Scientist: The target is a phasin family protein from Actinomycetes.

Target sequence: MADAKTTAQNVTADLEATAGRIRELNEKLITAAKQNGNVSLDVYEKTLTDMLSFSQQAADSTQNEVISAITKAHSDYITSITKVFTGAARDALK

Starting minibinder sequence: SRARLRRFFESLFAQAEVVFAAGPSLEEMREAYRRAREQVERKGGEEARLYLREVDAFHDRVERAR

This is the structural model for those sequences.
Amino acid sequence: MADAKTTAQNVTADLEATAGRIRELNEKLITAAKQNGNVSLDVYEKTLTDMLSFSQQAADSTQNEVISAITKAHSDYITSITKVFTGAARDALK
Amino acid sequence: SRARLRRFFESLFAQAEVVFAAGPSLEEMREAYRRAREQVERKGGEEARLYLREVDAFHDRVERAR
Repeated sequence: MADAKTTAQNVTADLEATAGRIRELNEKLITAAKQNGNVSLDVYEKTLTDMLSFSQQAADSTQNEVISAITKAHSDYITSITKVFTGAARDALK
Repeated sequence: SRARLRRFFESLFAQAEVVFAAGPSLEEMREAYRRAREQVERKGGEEARLYLREVDAFHDRVERAR
């Protein structure tokens, strides 16, 4: 049976792997947006939502309610600025 | 560990840099920052302090990049 140290190290490694995936997906999002215009805005929002959900699952796996709550507050922060950006971009493309 | 948690919080801001650079108004970014900061401050503790350092550093870069 894994002890608490091994479990905590596995959770932290998952957090670092999540960080790497976020960076990689963000680079792909920028490239897609430059190539695809309006269609890319829908894909951008979907991909962002999926990344935020993945980050939340990683945070929840720590079984630390404070880390989970902070990650939720961060997701709300990113979502609110994303909606401002994508709303303005859609208006510009009308 | 705290270092690994800090790196996780840092990674959450890689995406925010792209969104801010593309552009909502600075007033809208300030309002989102204030709300996020207040929510996290209420949690308290070392986890909150680590996140707050990162969101504060990020927002300072937003203000300077204007």

Colleague: Every structure and binding outcome here is a computed prediction, not a measurement.

Scientist: What does the binder edit A48I do in the first trial?

Colleague: Binder Ala48, in helix 3, only grazes target Ile70. The edit is predicted to be severely damaging. No reliable bound arrangement emerges, so there are no new contacts to read, but the branched isoleucine may need more room than this site offers.

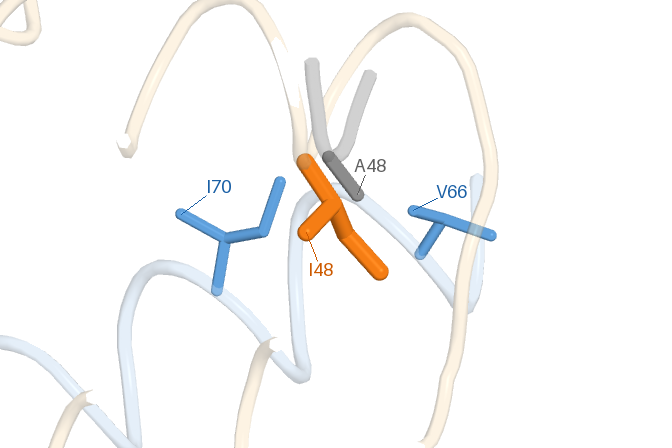
A48I near target Val66 and Ile70, with the old side chain gray, the new one orange and target residues blue. Here and below, any dashes link polar atoms that lie close in one sampled model; the text goes by what most predictions agree on, which may be fewer bonds.

Scientist: What about F20P with A32V?

Colleague: Binder Phe20 has no consistent target contact, while Ala32 rests against target Tyr77. Predicted affinity decreases sharply, so the starting design stays. The variant cannot be placed with confidence. Proline lacks a backbone amide hydrogen and may disrupt helix 1, though the valine could also contribute.

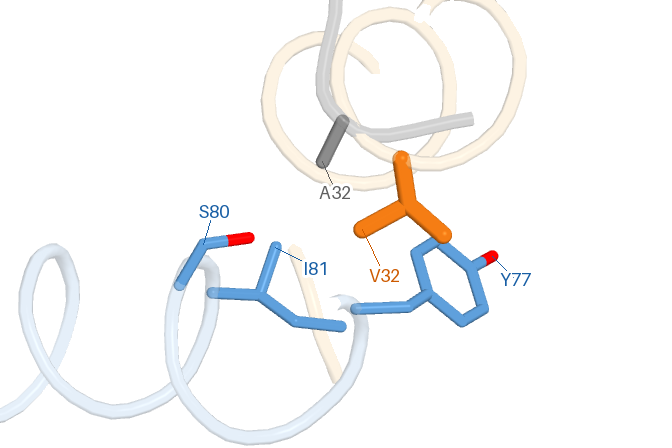
A32V, overlaid on the earlier pose, with target Tyr77, Ser80 and Ile81.

Scientist: How do A36V and K43I fare?

Colleague: In binder helix 2, Ala36 touches target Tyr77 and Lys43 touches target Ala69. The modelled interaction gets stronger, making this the best design so far. Both contacts persist, while Val36 adds target Ala73 and Ile43 adds target Ile70. Together they probably bury more of this nonpolar helix face.

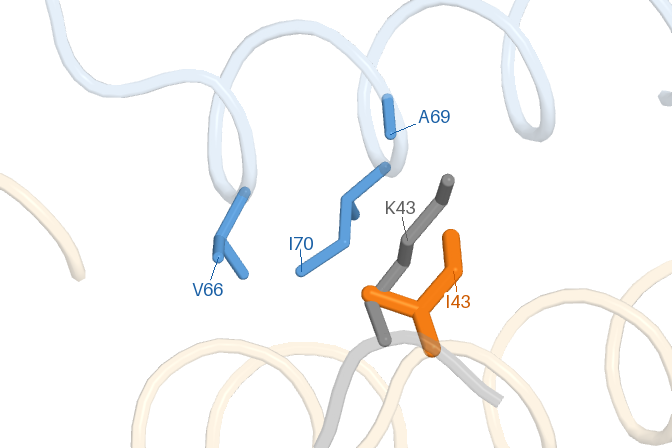
K43I with target Val66, Ala69 and Ile70.

Scientist: From there, what do F13K and V36A do?

Colleague: Binder Phe13 lies against target His74, and Val36 against target Ala73 and Tyr77. The pair is predicted to be very damaging and is dropped. Lys13 hardly reaches His74, and Ala36 keeps only Tyr77. The new charge, the smaller side chain at 36, or both may be responsible.

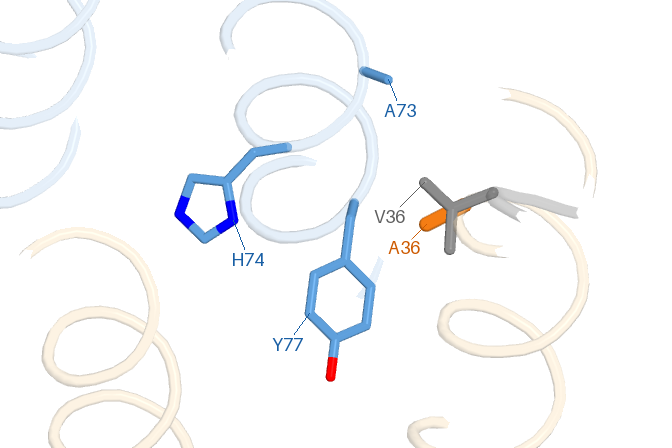
V36A with target Ala73, His74 and Tyr77.

Scientist: And V36L?

Colleague: Binder Val36 again starts against target Ala73 and Tyr77. Predicted affinity is about unchanged, so valine stays. Leucine touches the same two residues, while other contacts come and go. Its extra carbon seems to add little.

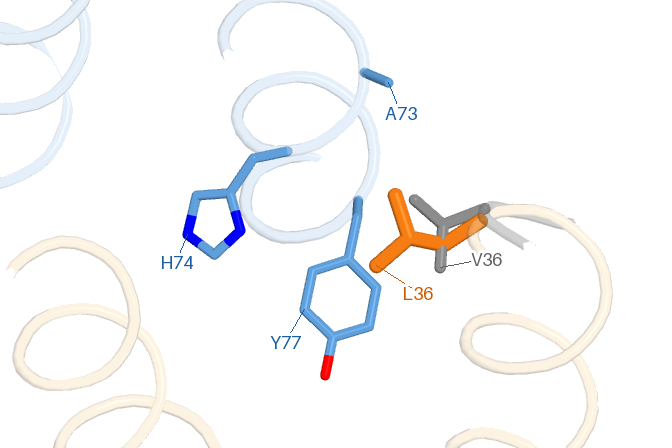
V36L with target Ala73, His74 and Tyr77.

Scientist: What happens with A22F?

Colleague: Binder Ala22, in helix 1, meets target Phe85. The edit is predicted to be tolerated, without a gain, and is not kept. The ring reaches target Ala33 and Tyr44 as well as Phe85. The contacts do not explain why that wider reach brings no benefit.

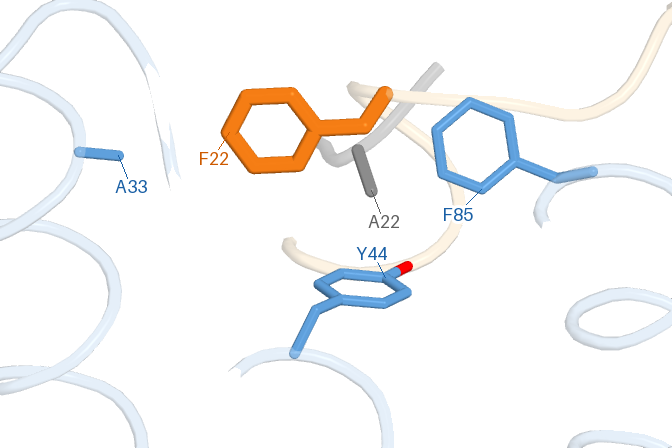
A22F with target Ala33, Tyr44 and Phe85.

Scientist: How about G44I with Y51K?

Colleague: Binder Gly44, in a loop, brushes target Val66. Binder Tyr51 sits against target Ile70 and His74, hydrogen bonding to the histidine. The modelled interaction gets much weaker, and both edits are discarded. No dependable complex is predicted. Losing the aromatic ring could remove important packing, or isoleucine could strain a turn that suits glycine.

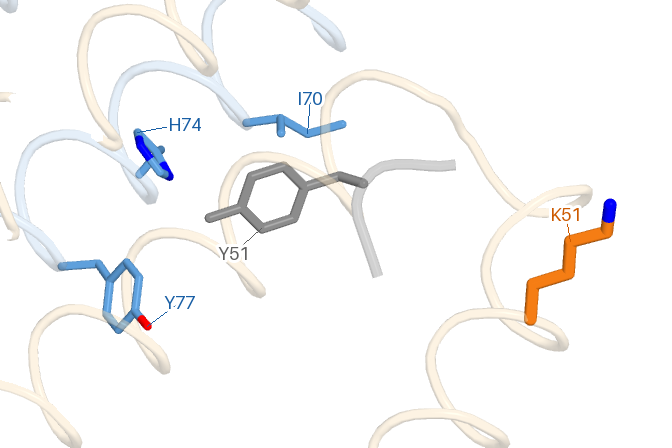
Y51K, overlaid on the earlier pose, with target Ile70, His74 and Tyr77.

Scientist: What comes of E28V and V55L?

Colleague: Binder Glu28, in helix 2, touches target Val84, and Val55, in helix 3, touches target Tyr77. Predicted affinity increases, and this becomes the best design so far. Val28 contacts target Ile81 as well as Val84, while Leu55 stays on Tyr77. Valine plausibly suits that hydrophobic patch better than a carboxylate, and leucine may fit the ring more closely, but the trial does not separate their effects.

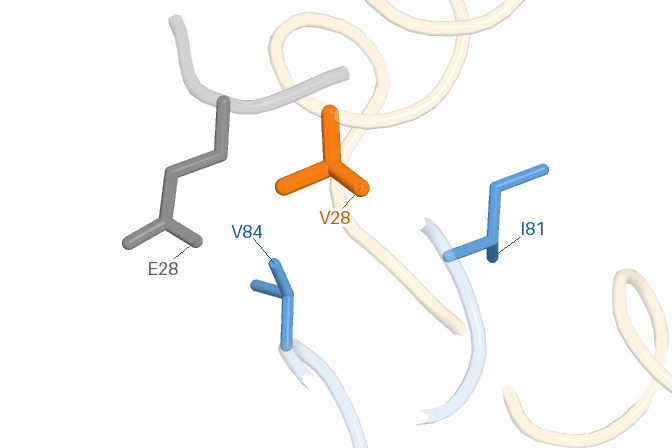
E28V with target Ile81 and Val84.

Scientist: What about R7H with F13N?

Colleague: Binder Arg7 now just skims target Thr12, and Phe13 still meets target His74. The modelled interaction holds roughly steady, so neither edit is adopted. His7 settles against target Glu16, Asn13 largely leaves His74, and binder Glu10 gains a salt bridge to target Arg23. The ring at 13 may be dispensable, unless those gains mask its loss.

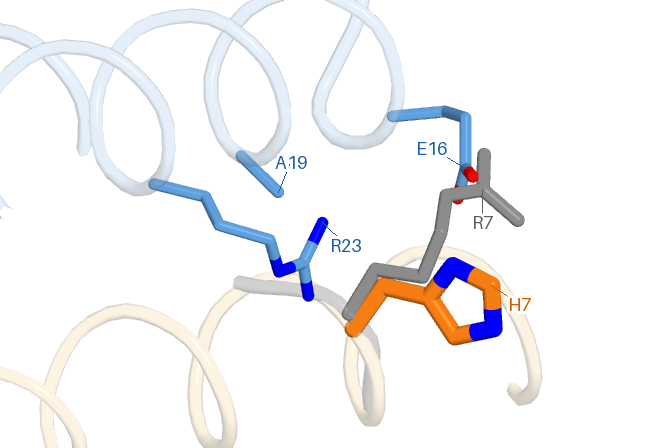
R7H with target Glu16, Ala19 and Arg23, the old binder overlaid on the new pose.

Scientist: And Q15E?

Colleague: Binder Gln15 touches target Met51 and hydrogen bonds to target Ser55. Predicted affinity stays about level, and glutamine remains. Glutamate preserves both interactions, probably because it has a similar shape and can accept a hydrogen bond from serine.

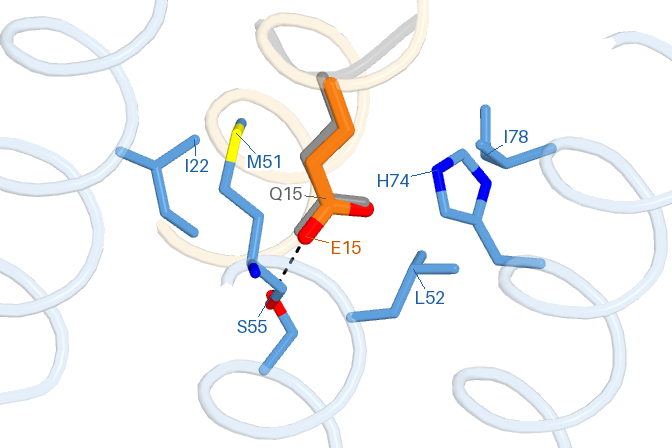
Q15E with target Ile22, Met51, Leu52, Ser55, His74 and Ile78, the old binder overlaid on the new pose.

Scientist: What does F58V do?

Colleague: Binder Phe58, in helix 3, has only a glancing contact with target Tyr77. The edit is predicted to be advantageous and joins the best design so far. Val58 has no persistent target contact, so local contacts do not explain the gain. Elsewhere, binder Ser1 gains a backbone hydrogen bond to target Thr12, and Arg4 a salt bridge to target Glu16. The smaller side chain may let the helices settle differently.

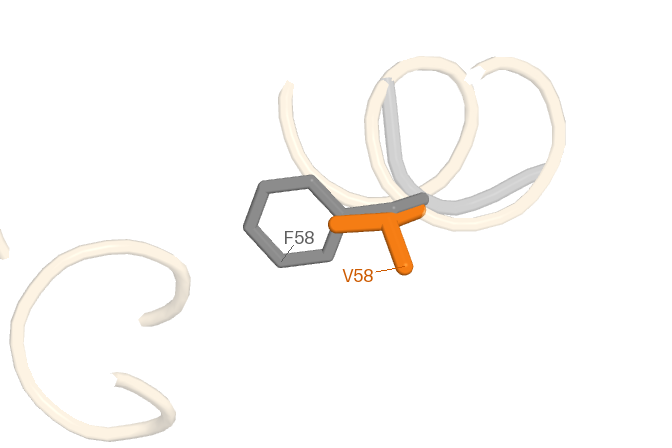
F58V, the old binder overlaid on the new pose, with no target residue close enough to draw.

Scientist: How does V18T fare?

Colleague: Binder Val18 now leans on target Phe85. The modelled interaction is essentially unchanged, and valine is retained. Threonine keeps that contact, presumably because its similar branched shape fits despite the hydroxyl.

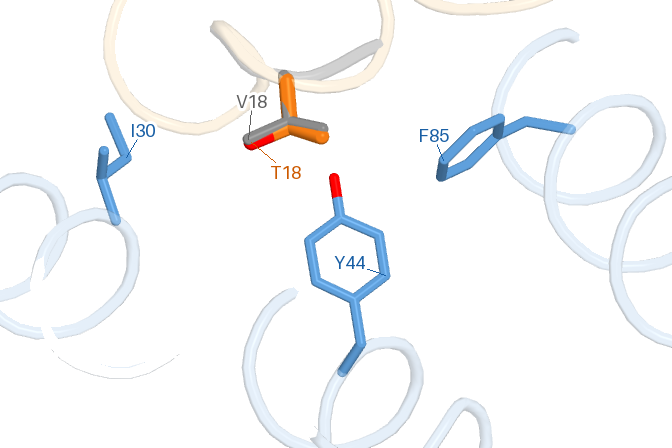
V18T with target Ile30, Tyr44 and Phe85.

Scientist: What happens with E47I?

Colleague: Binder Glu47, in helix 3, hydrogen bonds to Asn64 in a target loop and lies along target Val66 and Ile67. Predicted affinity decreases, so glutamate stays. Isoleucine keeps both nonpolar contacts and adds target Ile70, but the hydrogen bond goes, as do distant contacts with target Thr12. A polar tip may suit this spot beside the loop better.

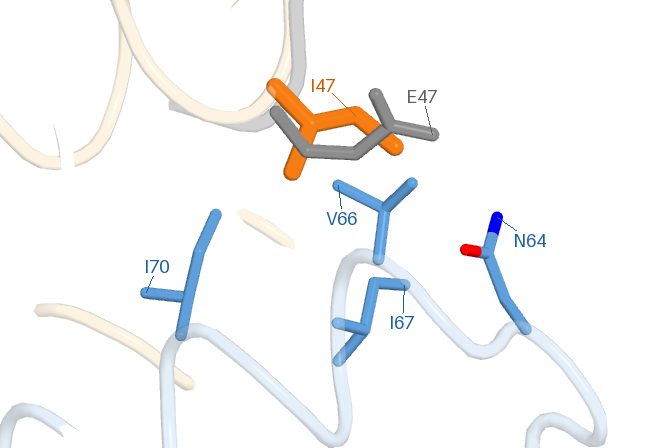
E47I with target Asn64, Val66, Ile67 and Ile70, the old binder overlaid on the new pose.

Scientist: And L12F?

Colleague: Binder Leu12 nestles against target His74 and makes a backbone hydrogen bond to it. The modelled interaction gets weaker, and the edit is set aside. Phenylalanine keeps those interactions and adds target Ser55 and Thr71, but binder Gln15 loses target Met51, and Ser1 and Arg4 lose target Thr12. The larger ring may nudge helix 1 out of place.

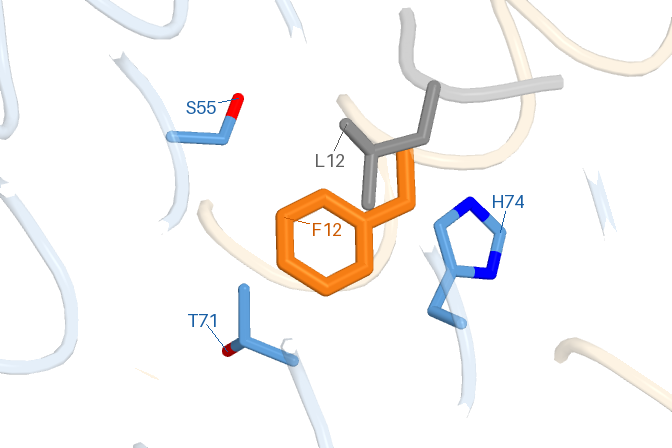
L12F with target Ser55, Thr71 and His74.

Scientist: What about R4P with E47Q?

Colleague: Binder Arg4 touches target Thr12 and forms a salt bridge with target Glu16, while Glu47 engages target Asn64, Val66 and Ile67. The pair is predicted to be tolerated, but brings no gain and is not carried forward. Pro4 keeps only Thr12, and Gln47 only Val66. Neither the salt bridge nor the Asn64 hydrogen bond therefore looks essential, and polarity at 47 may matter more than that particular bond.

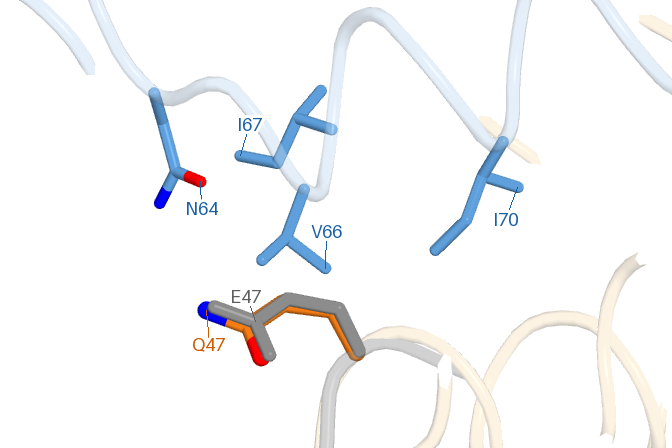
E47Q with target Asn64, Val66, Ile67 and Ile70.

Scientist: How do V18A and A32W fare?

Colleague: Binder Val18 contacts target Phe85, and Ala32 contacts target Tyr77. Predicted affinity decreases greatly, so neither edit is kept. Ala18 only grazes target Asn26, Ile30 and Tyr44. Trp32 spreads over target His74, Tyr77, Ile78 and Ile81, and the binder shifts position. Tryptophan may wedge the surfaces apart, though lost packing at 18 could matter too.

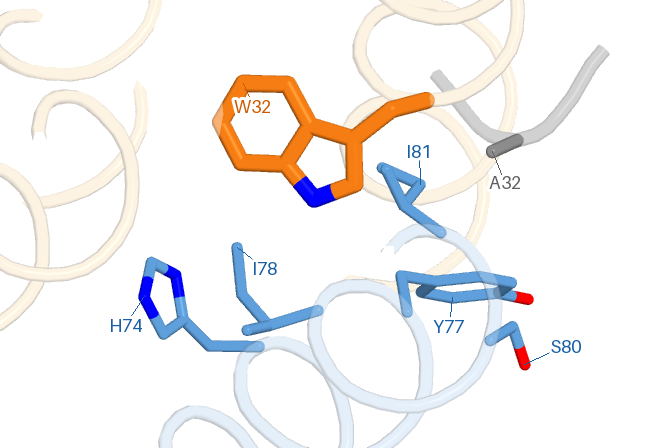
A32W with target His74, Tyr77, Ile78, Ser80 and Ile81.

Scientist: Which design is best overall?

Colleague: It is the one carrying E28V, A36V, K43I, V55L and F58V. Its interface is confidently predicted, and its modelled interaction is far stronger than the starting design's.

Final sequence: SRARLRRFFESLFAQAEVVFAAGPSLEVMREAYRRVREQVERIGGEEARLYLRELDAVHDRVERAR

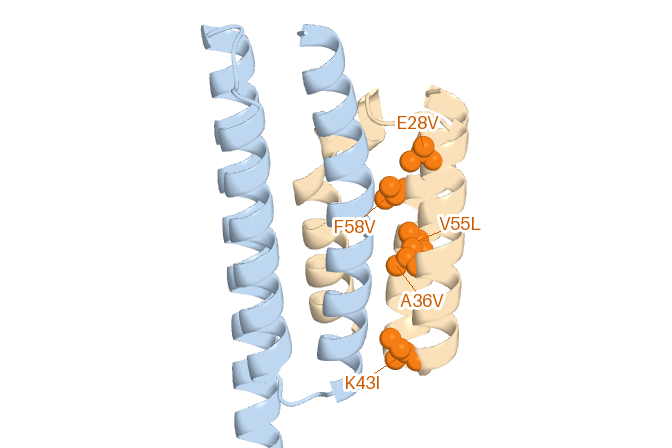
The final complex, with the target pale blue, the binder pale orange and side chains that differ from the start as orange spheres.

Scientist: So what does this target want from a binder?

Colleague: The predictions favor nonpolar coverage of the target's helical face from Val66 to Phe85. Medium aliphatic side chains suit binder positions 28, 36, 43 and 55, although those gains come in pairs. Binder Val19, Phe20 and Pro24 cover the area around target Ile81, Leu12 and Tyr51 meet target His74 with packing and hydrogen bonds, and Phe8 and Gln15 meet target Ser55. The predictions also favor a polar residue at binder position 47, and valine over phenylalanine at 58.

They argue against extra bulk at binder positions 12 and 48. From paired edits, and so less certainly, they also disfavor enlarging Ala32, shrinking Val18 or Val36, proline at 20, lysine at 13 or 51, and isoleucine at 44. A side chain that fits the available space seems to count for more than one that touches more of the target.